Biochemist: The target is a DUF4240 domain-containing protein: MNENSFWQLIEACGPARPDPEGDELADALASRLMSGPVAAVIGFAEQLAWALYRLDRREYGADLSGDAFLYSRAAVVAAGRAEFESVLGDPALFRPYRDGLVWAEALLYVPDRAYGHLTGEPWDRRTRYSCESYSNSAGWARA

The starting design is a 92-residue minibinder: MSEEEVVERVNRKMREVRHNKEFQKELLKKGKKKVSKELIEELLKKFEEYLKENGISEDLREILLKDFRKLLEEFGKRGFDVEEVADFIIRP

A model of the two together, with the target as the first chain:
Amino acid sequence: MNENSFWQLIEACGPARPDPEGDELADALASRLMSGPVAAVIGFAEQLAWALYRLDRREYGADLSGDAFLYSRAAVVAAGRAEFESVLGDPALFRPYRDGLVWAEALLYVPDRAYGHLTGEPWDRRTRYSCESYSNSAGWARA
Amino acid sequence: MSEEEVVERVNRKMREVRHNKEFQKELLKKGKKKVSKELIEELLKKFEEYLKENGISEDLREILLKDFRKLLEEFGKRGFDVEEVADFIIRP
């Protein structure tokens, strides 16, 4: 799954109404991925991790716990490509997500849910980039 | 283990402590515990030594210690045994 297809899928599954914690988006994504090949799940997980990794920087998350920062970054991804690119270009736009009002924890479990459904096995794979907070070490180095 | 792998492992363990209700029930089976500021500082020193032994950079050690302190202070106030929390996070 390439980056364009990843964002197209996110936007196709986006709910028409407010979606606290990203639950409706995550259910729609999991349902779509459960209907397709395992390779699409792996590719989705890779693109999700890459998006989260690019936001894993001191200017976004310096004052957040690792978990809060992860959930806030997931909410930026859940908001779609335009918002993600805007926040990536301007850390000030991350502020609403940092205050904990907008989280999308459910998005993080989509690969596990779809992979488990298709294979009967737990998601035990590593992505090329880690989504875990502080894994993008260059983004946390002092200037 | 690489710096990235250590960071991943630490984050997953901290998440387990913060969000796994069954794990939290296991930690409280012996009843609530009191916490002292001195104990928290001792555990922070142990975590810093663990991070240094695993090759974690000074910048990442600063951030991880800040997060670890928040975890211990929060869970200590809730009556969790912070020594067991720290041990779970540090042990292989």

Where do they meet?

Structural biologist: Binder helix 1 runs past the target's Arg126, Ser130 and Glu132. Helix 4 covers target Tyr134 and Trp140, with acidic side chains reaching Arg142 and Gly66. All structures and binding effects here are model predictions, not experimental findings.

Biochemist: Taking the best design so far as each mutant's parent, what do the binder swaps p.Arg15Leu and p.Asp59Glu do?

Structural biologist: The mutant ranks far lower, with no reliable placement on the target. In the parent, helix 1's Arg15 pairs with target Glu132, and helix 4's Asp59 with Arg142. Leucine removes a charge and glutamate moves one outward; either could matter.

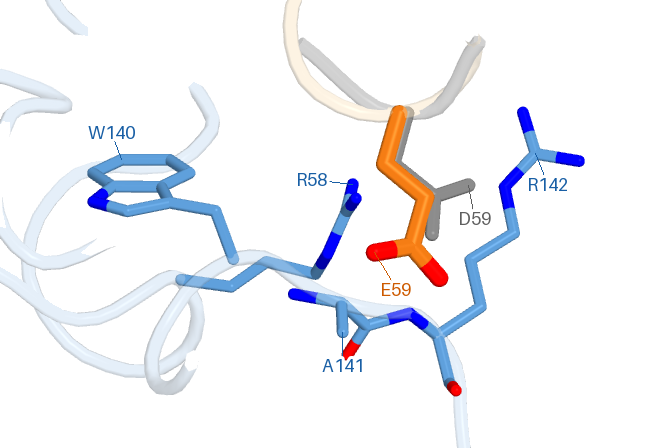
p.Asp59Glu overlaid on the parent's pose near target Trp140 and Arg142, with old side chain gray, new orange and target residues blue. In every panel, a dashed line is a polar contact in that particular model; a bond that most other predictions lack is treated as absent in the text.

Biochemist: And p.Val7Ile with p.Lys32Glu?

Structural biologist: This ranks higher and becomes the parent. Helix 1's Ile7 rests on target Tyr134 as valine does, and its extra carbon may fit the ring better. Loop residue 32 makes no lasting target contact either way, though its contribution cannot be excluded.

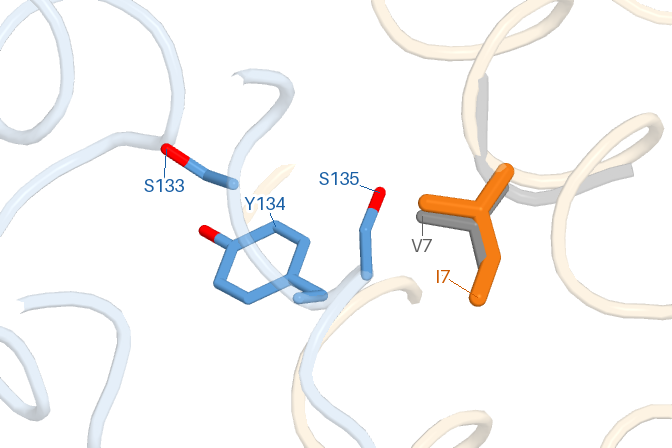
p.Val7Ile beside target Ser133, Tyr134 and Ser135.

Biochemist: What about p.Asn11Val with p.Asp67Glu?

Structural biologist: They are expected to hurt badly, and the binder's position becomes uncertain. In the parent, Asn11 on helix 1 and Asp67 on helix 4 hydrogen-bond to the target backbone at Ser133 and Gly66, respectively. Valine's side chain cannot hydrogen-bond, and glutamate changes the reach.

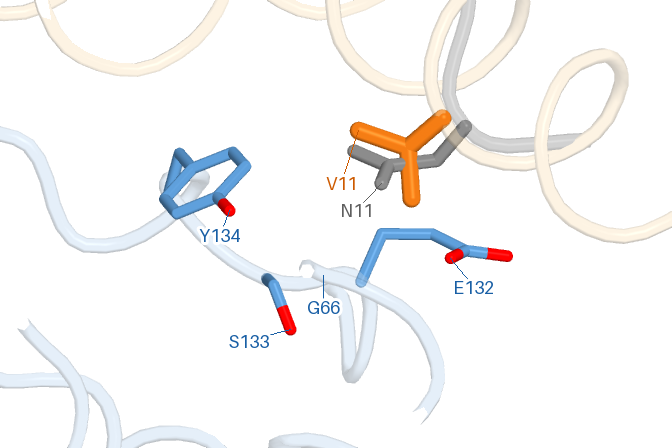
p.Asn11Val overlaid on the parent's pose near target Glu132 and Ser133.

Biochemist: Suppose p.Glu3Asn accompanies p.Asp67Tyr?

Structural biologist: That ranks lower. Helix 1's Glu3 only grazes the target, and asparagine loses that touch. Tyr67 trades the bond to target Gly66 for one to the Asp63 backbone, which binder Lys70 releases. The bulky ring may disturb this target segment.

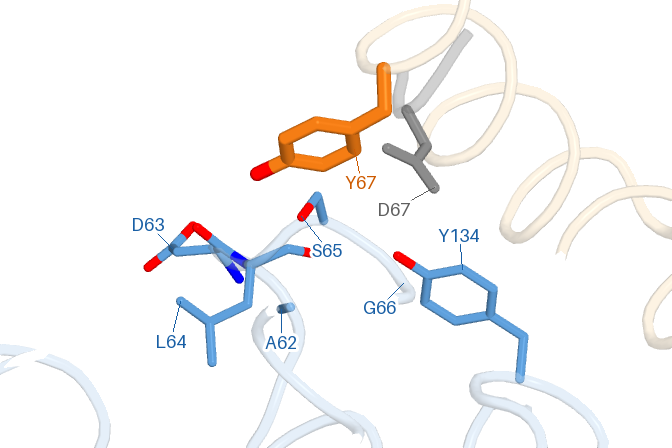
p.Asp67Tyr beside target Asp63, Leu64, Ser65 and Gly66.

Biochemist: How do p.Glu8Leu and p.Glu62Asp fare?

Structural biologist: Far lower than the parent. On helix 4, Asp62 keeps the salt bridge to target Arg142. On helix 1, Leu8 loses glutamate's bridge to Arg126 and hydrogen bond to Ser130, making it the likelier cause.

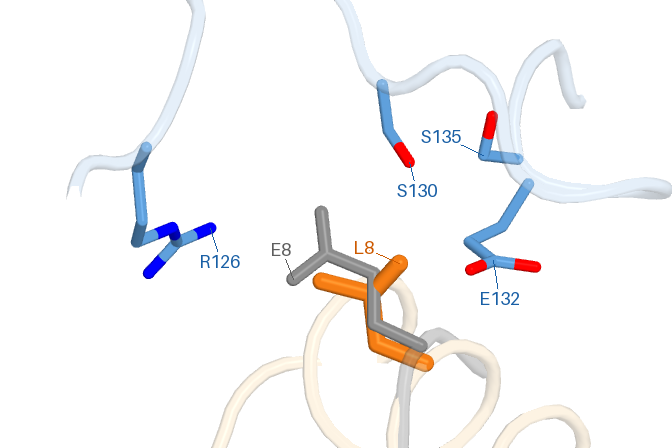
p.Glu8Leu among target Arg126, Ser130 and Glu132.

Biochemist: And p.Glu8Leu with p.Asp59Ile?

Structural biologist: The ranking drops steeply, and no dependable complex emerges. Two carboxylates that pair with target Arg126 and Arg142 become hydrocarbon, which plausibly leaves both arginines short of partners.

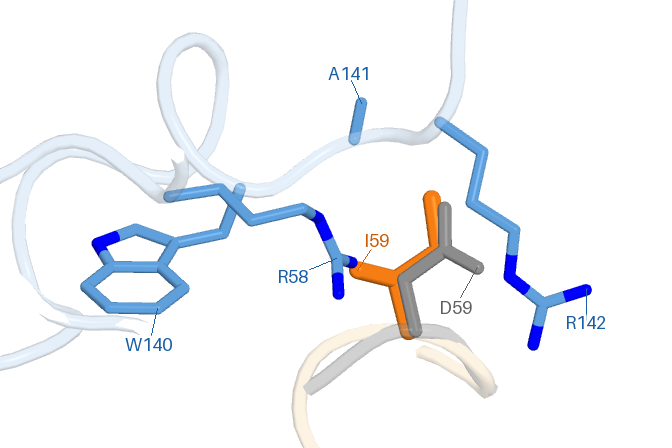
p.Asp59Ile overlaid on the parent's pose near target Arg58 and Arg142.

Biochemist: What happens with p.Glu5Leu and p.Leu64Met?

Structural biologist: The pair is expected to help and is carried forward. Helix 1's residue 5 just brushes target Arg126 before and after. Helix 4's Met64 stays on Tyr134, where its flexible chain may settle better. Binder Glu62 also gains a bridge to Arg58, so the credit is hard to assign.

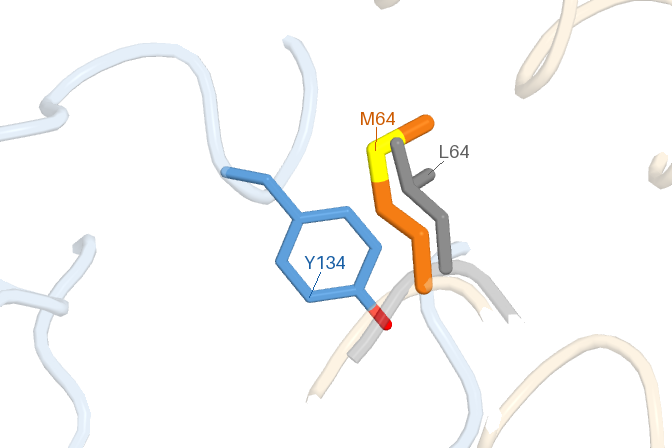
p.Leu64Met against target Tyr134.

Biochemist: What about p.Glu8Leu with p.Asp59Glu?

Structural biologist: It ranks much lower. Leu8 again gives up target Arg126 and Ser130. Glu59 touches Arg142 but loses aspartate's salt bridge and backbone hydrogen bond, suggesting that length matters as well as charge.

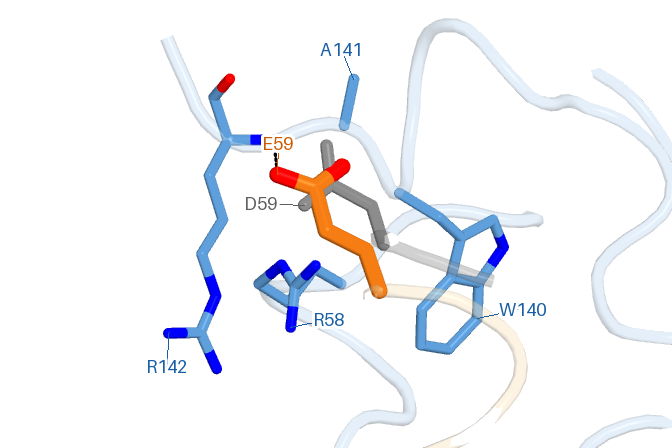
p.Asp59Glu beside target Ala141 and Arg142.

Biochemist: And p.Asn11Lys plus p.Ile63Glu?

Structural biologist: A large penalty is predicted. Lys11 loses the bond to the target's Ser133 backbone. Helix 4's Glu63 bridges to Arg58, but binder Glu62 loses that partner, and a carboxylate now lies against Tyr134 and Trp140, where shedding water may be costly.

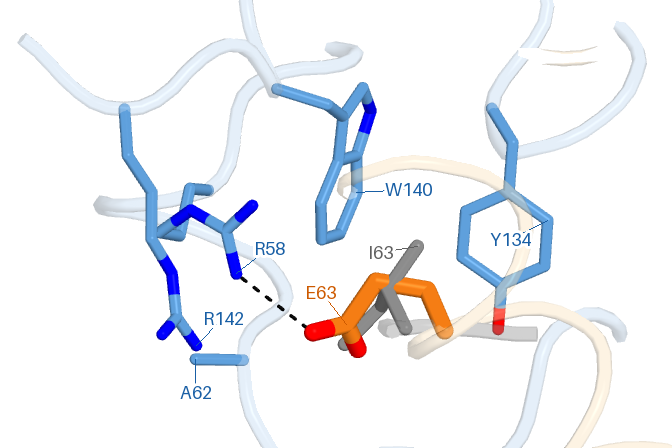
p.Ile63Glu among target Arg58, Tyr134 and Trp140.

Biochemist: How about p.Asp67Lys and p.Lys70Arg, both on helix 4?

Structural biologist: These rank far lower, without a trustworthy binding arrangement. The parent's Asp67 hydrogen-bonds to target Gly66 and Tyr134, and Lys70 to the Asp63 backbone. Arginine keeps the charge at 70, so I suspect the reversal at 67, where lysine cannot accept hydrogen bonds.

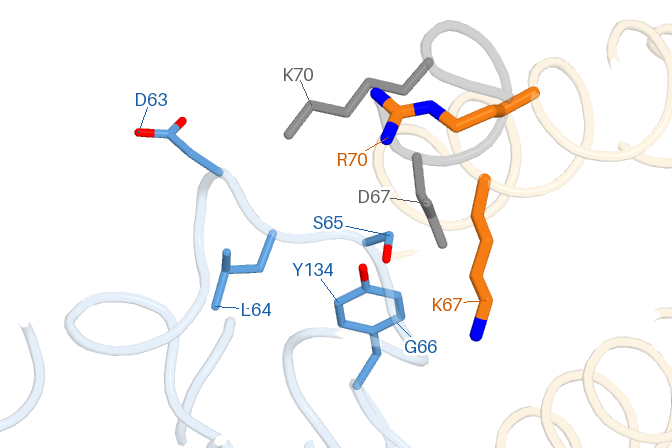
p.Asp67Lys and p.Lys70Arg near target Asp63, Gly66 and Tyr134.

Biochemist: What do p.Glu4Pro and p.Arg15Ser do in helix 1?

Structural biologist: They are expected to hurt greatly. Pro4 abandons target Arg126 and Ser130. Ser15 hydrogen-bonds to Tyr71 but loses the bridge to Glu132, which now sits close to binder Glu8. Arg15 may therefore offset repulsion between those acids.

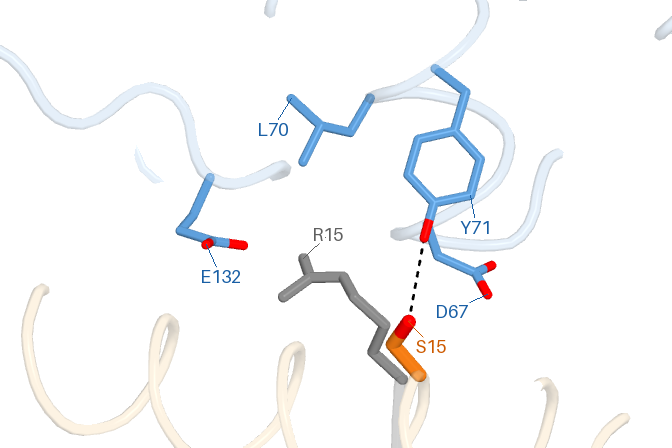
p.Arg15Ser near target Asp67, Tyr71 and Glu132.

Biochemist: And p.Ile63Pro with p.Lys70Glu?

Structural biologist: The mutant ranks higher and takes over as parent. Pro63 keeps the packing on target Tyr134 and Trp140, and proline's ring often suits aromatic faces. Glu70 lets go of the Asp63 backbone, so that bond seems dispensable. Binder Leu5 and Ile7 gain packing on Arg126 and Ser135. Neither swap is isolated.

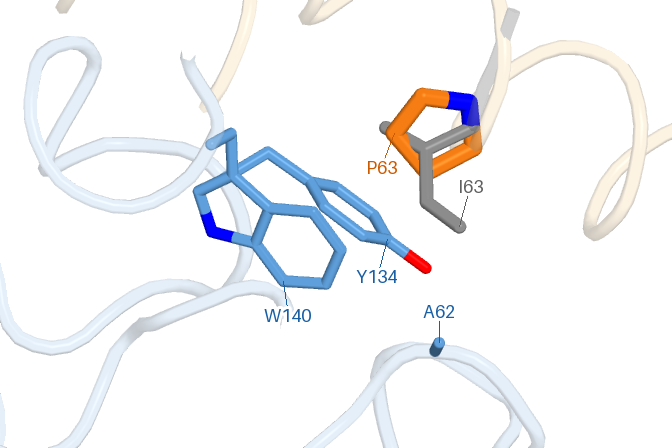
p.Ile63Pro against target Tyr134 and Trp140.

Biochemist: What comes of p.Leu60Tyr with p.Asp67Asn?

Structural biologist: A much lower ranking, and no convincing docked structure. Helix 4's Leu60 nestles among target Tyr134, Ser137 and Trp140, where tyrosine may be too large. Asn67 keeps aspartate's size but lacks its charge, possibly weakening the bond to Gly66.

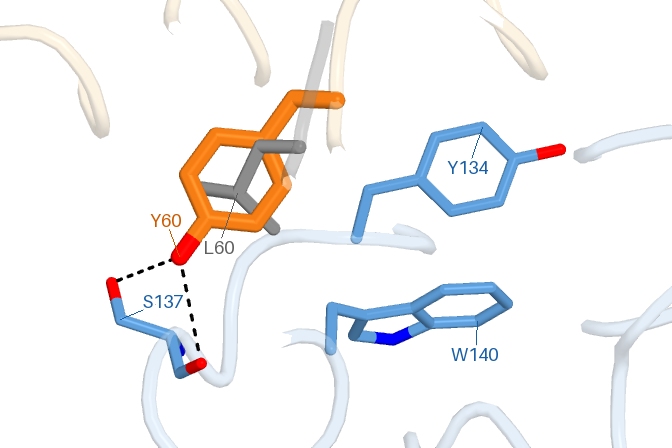
p.Leu60Tyr among target Tyr134, Ser137 and Trp140.

Biochemist: And p.Glu62Gln with p.Asp67Arg?

Structural biologist: That ranks far lower, with the binding mode unresolved. Glutamine cannot reproduce Glu62's salt bridges to target Arg58 and Arg142, while arginine puts a long hydrogen-bond donor where a short acceptor meets Gly66.

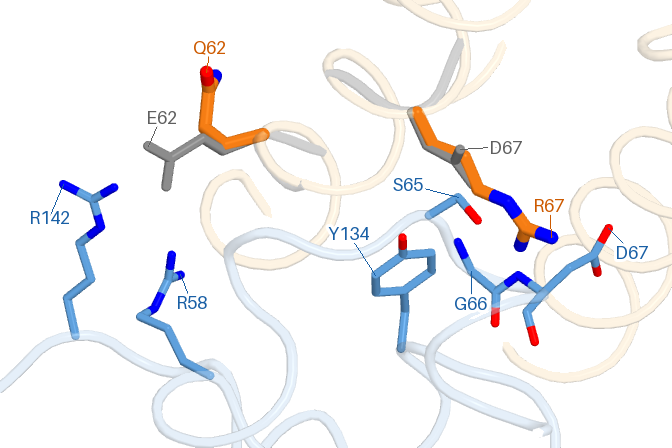
p.Asp67Arg and p.Glu62Gln overlaid on the parent's pose near target Arg58, Gly66 and Arg142.

Biochemist: How does p.Leu5Asp with p.Asp59Tyr compare?

Structural biologist: It ranks lower. Asp5 replaces packing on target Arg126 with a salt bridge. Tyr59 adds packing on Ser137 and Trp140 but loses the hydrogen bond to Arg142's backbone. The new contacts apparently do not repay the losses.

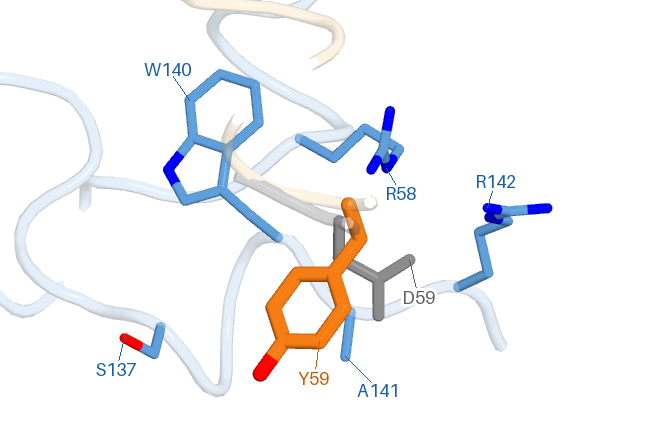
p.Asp59Tyr beside target Ser137, Trp140 and Arg142.

Biochemist: What about p.Glu4Asp with p.Met64Arg?

Structural biologist: The ranking is about level, so the parent stays. The shorter Asp4 loses its bridge to target Arg126. Arg64 still lies on Tyr134 and adds backbone hydrogen bonds at Ser133 and Tyr134. Gains and losses may cancel.

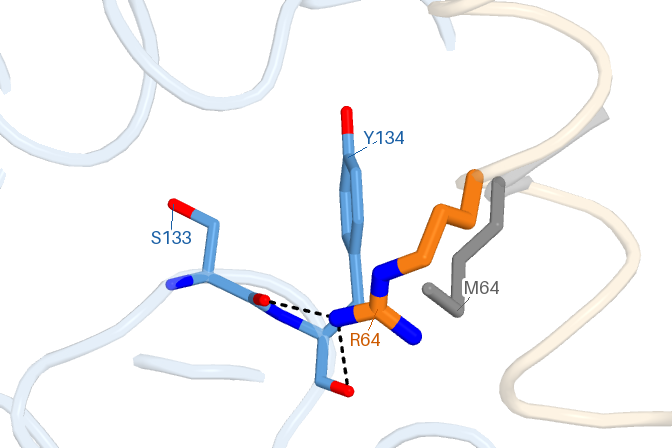
p.Met64Arg beside target Ser133 and Tyr134.

Biochemist: And p.Glu3Arg with p.Pro63Lys?

Structural biologist: Little change is expected, and neither is kept. Residue 3 still only skims target Ser137. Lys63 preserves the packing on Tyr134 and Trp140 and bonds to the target backbone at Ala62 and Leu64, so proline appears replaceable.

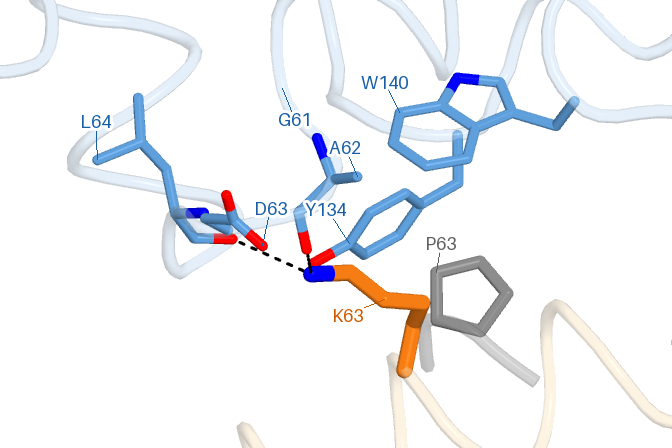
p.Pro63Lys among target Ala62, Leu64, Tyr134 and Trp140.

Biochemist: What follows from p.Met14Gln with p.Glu62Asp?

Structural biologist: They rank alongside the parent, which remains. Helix 1's residue 14 loses a marginal touch on target Asp67. Asp62 keeps Arg142 but drops Arg58, suggesting that one bridge suffices and strengthening the earlier suspicion of p.Glu8Leu.

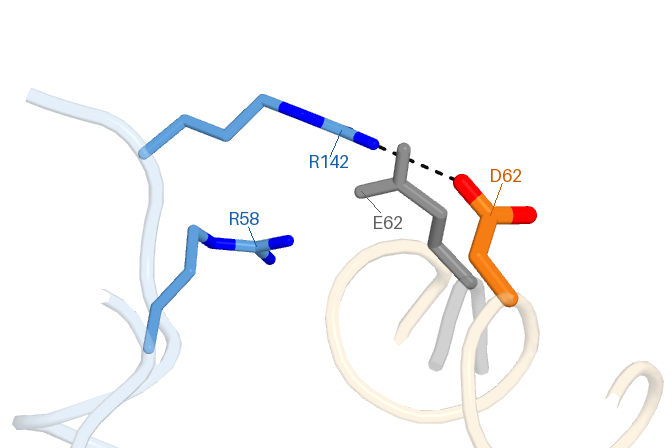
p.Glu62Asp near target Arg58 and Arg142.

Biochemist: And p.Glu8Gln with p.Asp67Glu?

Structural biologist: These are expected to hurt. Glu67 keeps the bond to target Gly66 and adds one to Tyr134. Gln8 loses its links to Arg126 and Ser130, pointing to the missing charge, although the longer Glu67 could contribute.

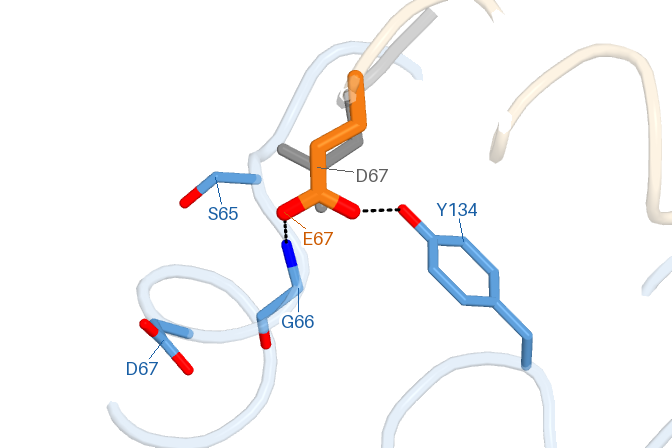
p.Asp67Glu beside target Ser65, Gly66 and Tyr134.

Biochemist: Which design is best overall?

Structural biologist: The one carrying p.Glu5Leu, p.Val7Ile, p.Lys32Glu, p.Ile63Pro, p.Leu64Met and p.Lys70Glu. It ranks far higher than the start, with a confidently predicted interface: MSEELVIERVNRKMREVRHNKEFQKELLKKGEKKVSKELIEELLKKFEEYLKENGISEDLREPMLKDFRELLEEFGKRGFDVEEVADFIIRP

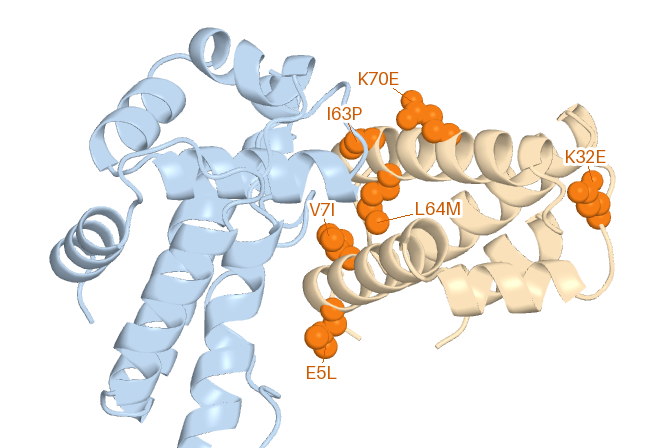
The final complex, with the target pale blue, the binder pale orange and side chains differing from the start as orange spheres.

Biochemist: So what does this target want from a binder?

Structural biologist: The predictions favor side chains that pack on its Tyr134 and Trp140, surrounded by well-placed polar groups. Binder Ile7, Leu60, Pro63 and Met64 supply the packing, and lysine at 63 or arginine at 64 seems tolerated.

They also favor binder Glu8 for target Arg126 and Ser130, Arg15 for Glu132, and an acid at 62 for Arg142. Binder Asn11, Asp59 and Asp67 hold the target backbone at Ser133, Arg142 and Gly66, respectively. Every mutant altering 8, 11, 15, 59 or 67 ranks lower, though swaps always come paired, so individual effects are inferred. The predictions argue against removing those polar groups, lengthening the two aspartates, or placing a positive charge at 67, and more tentatively against an acid at 63 or a bulky ring at 60.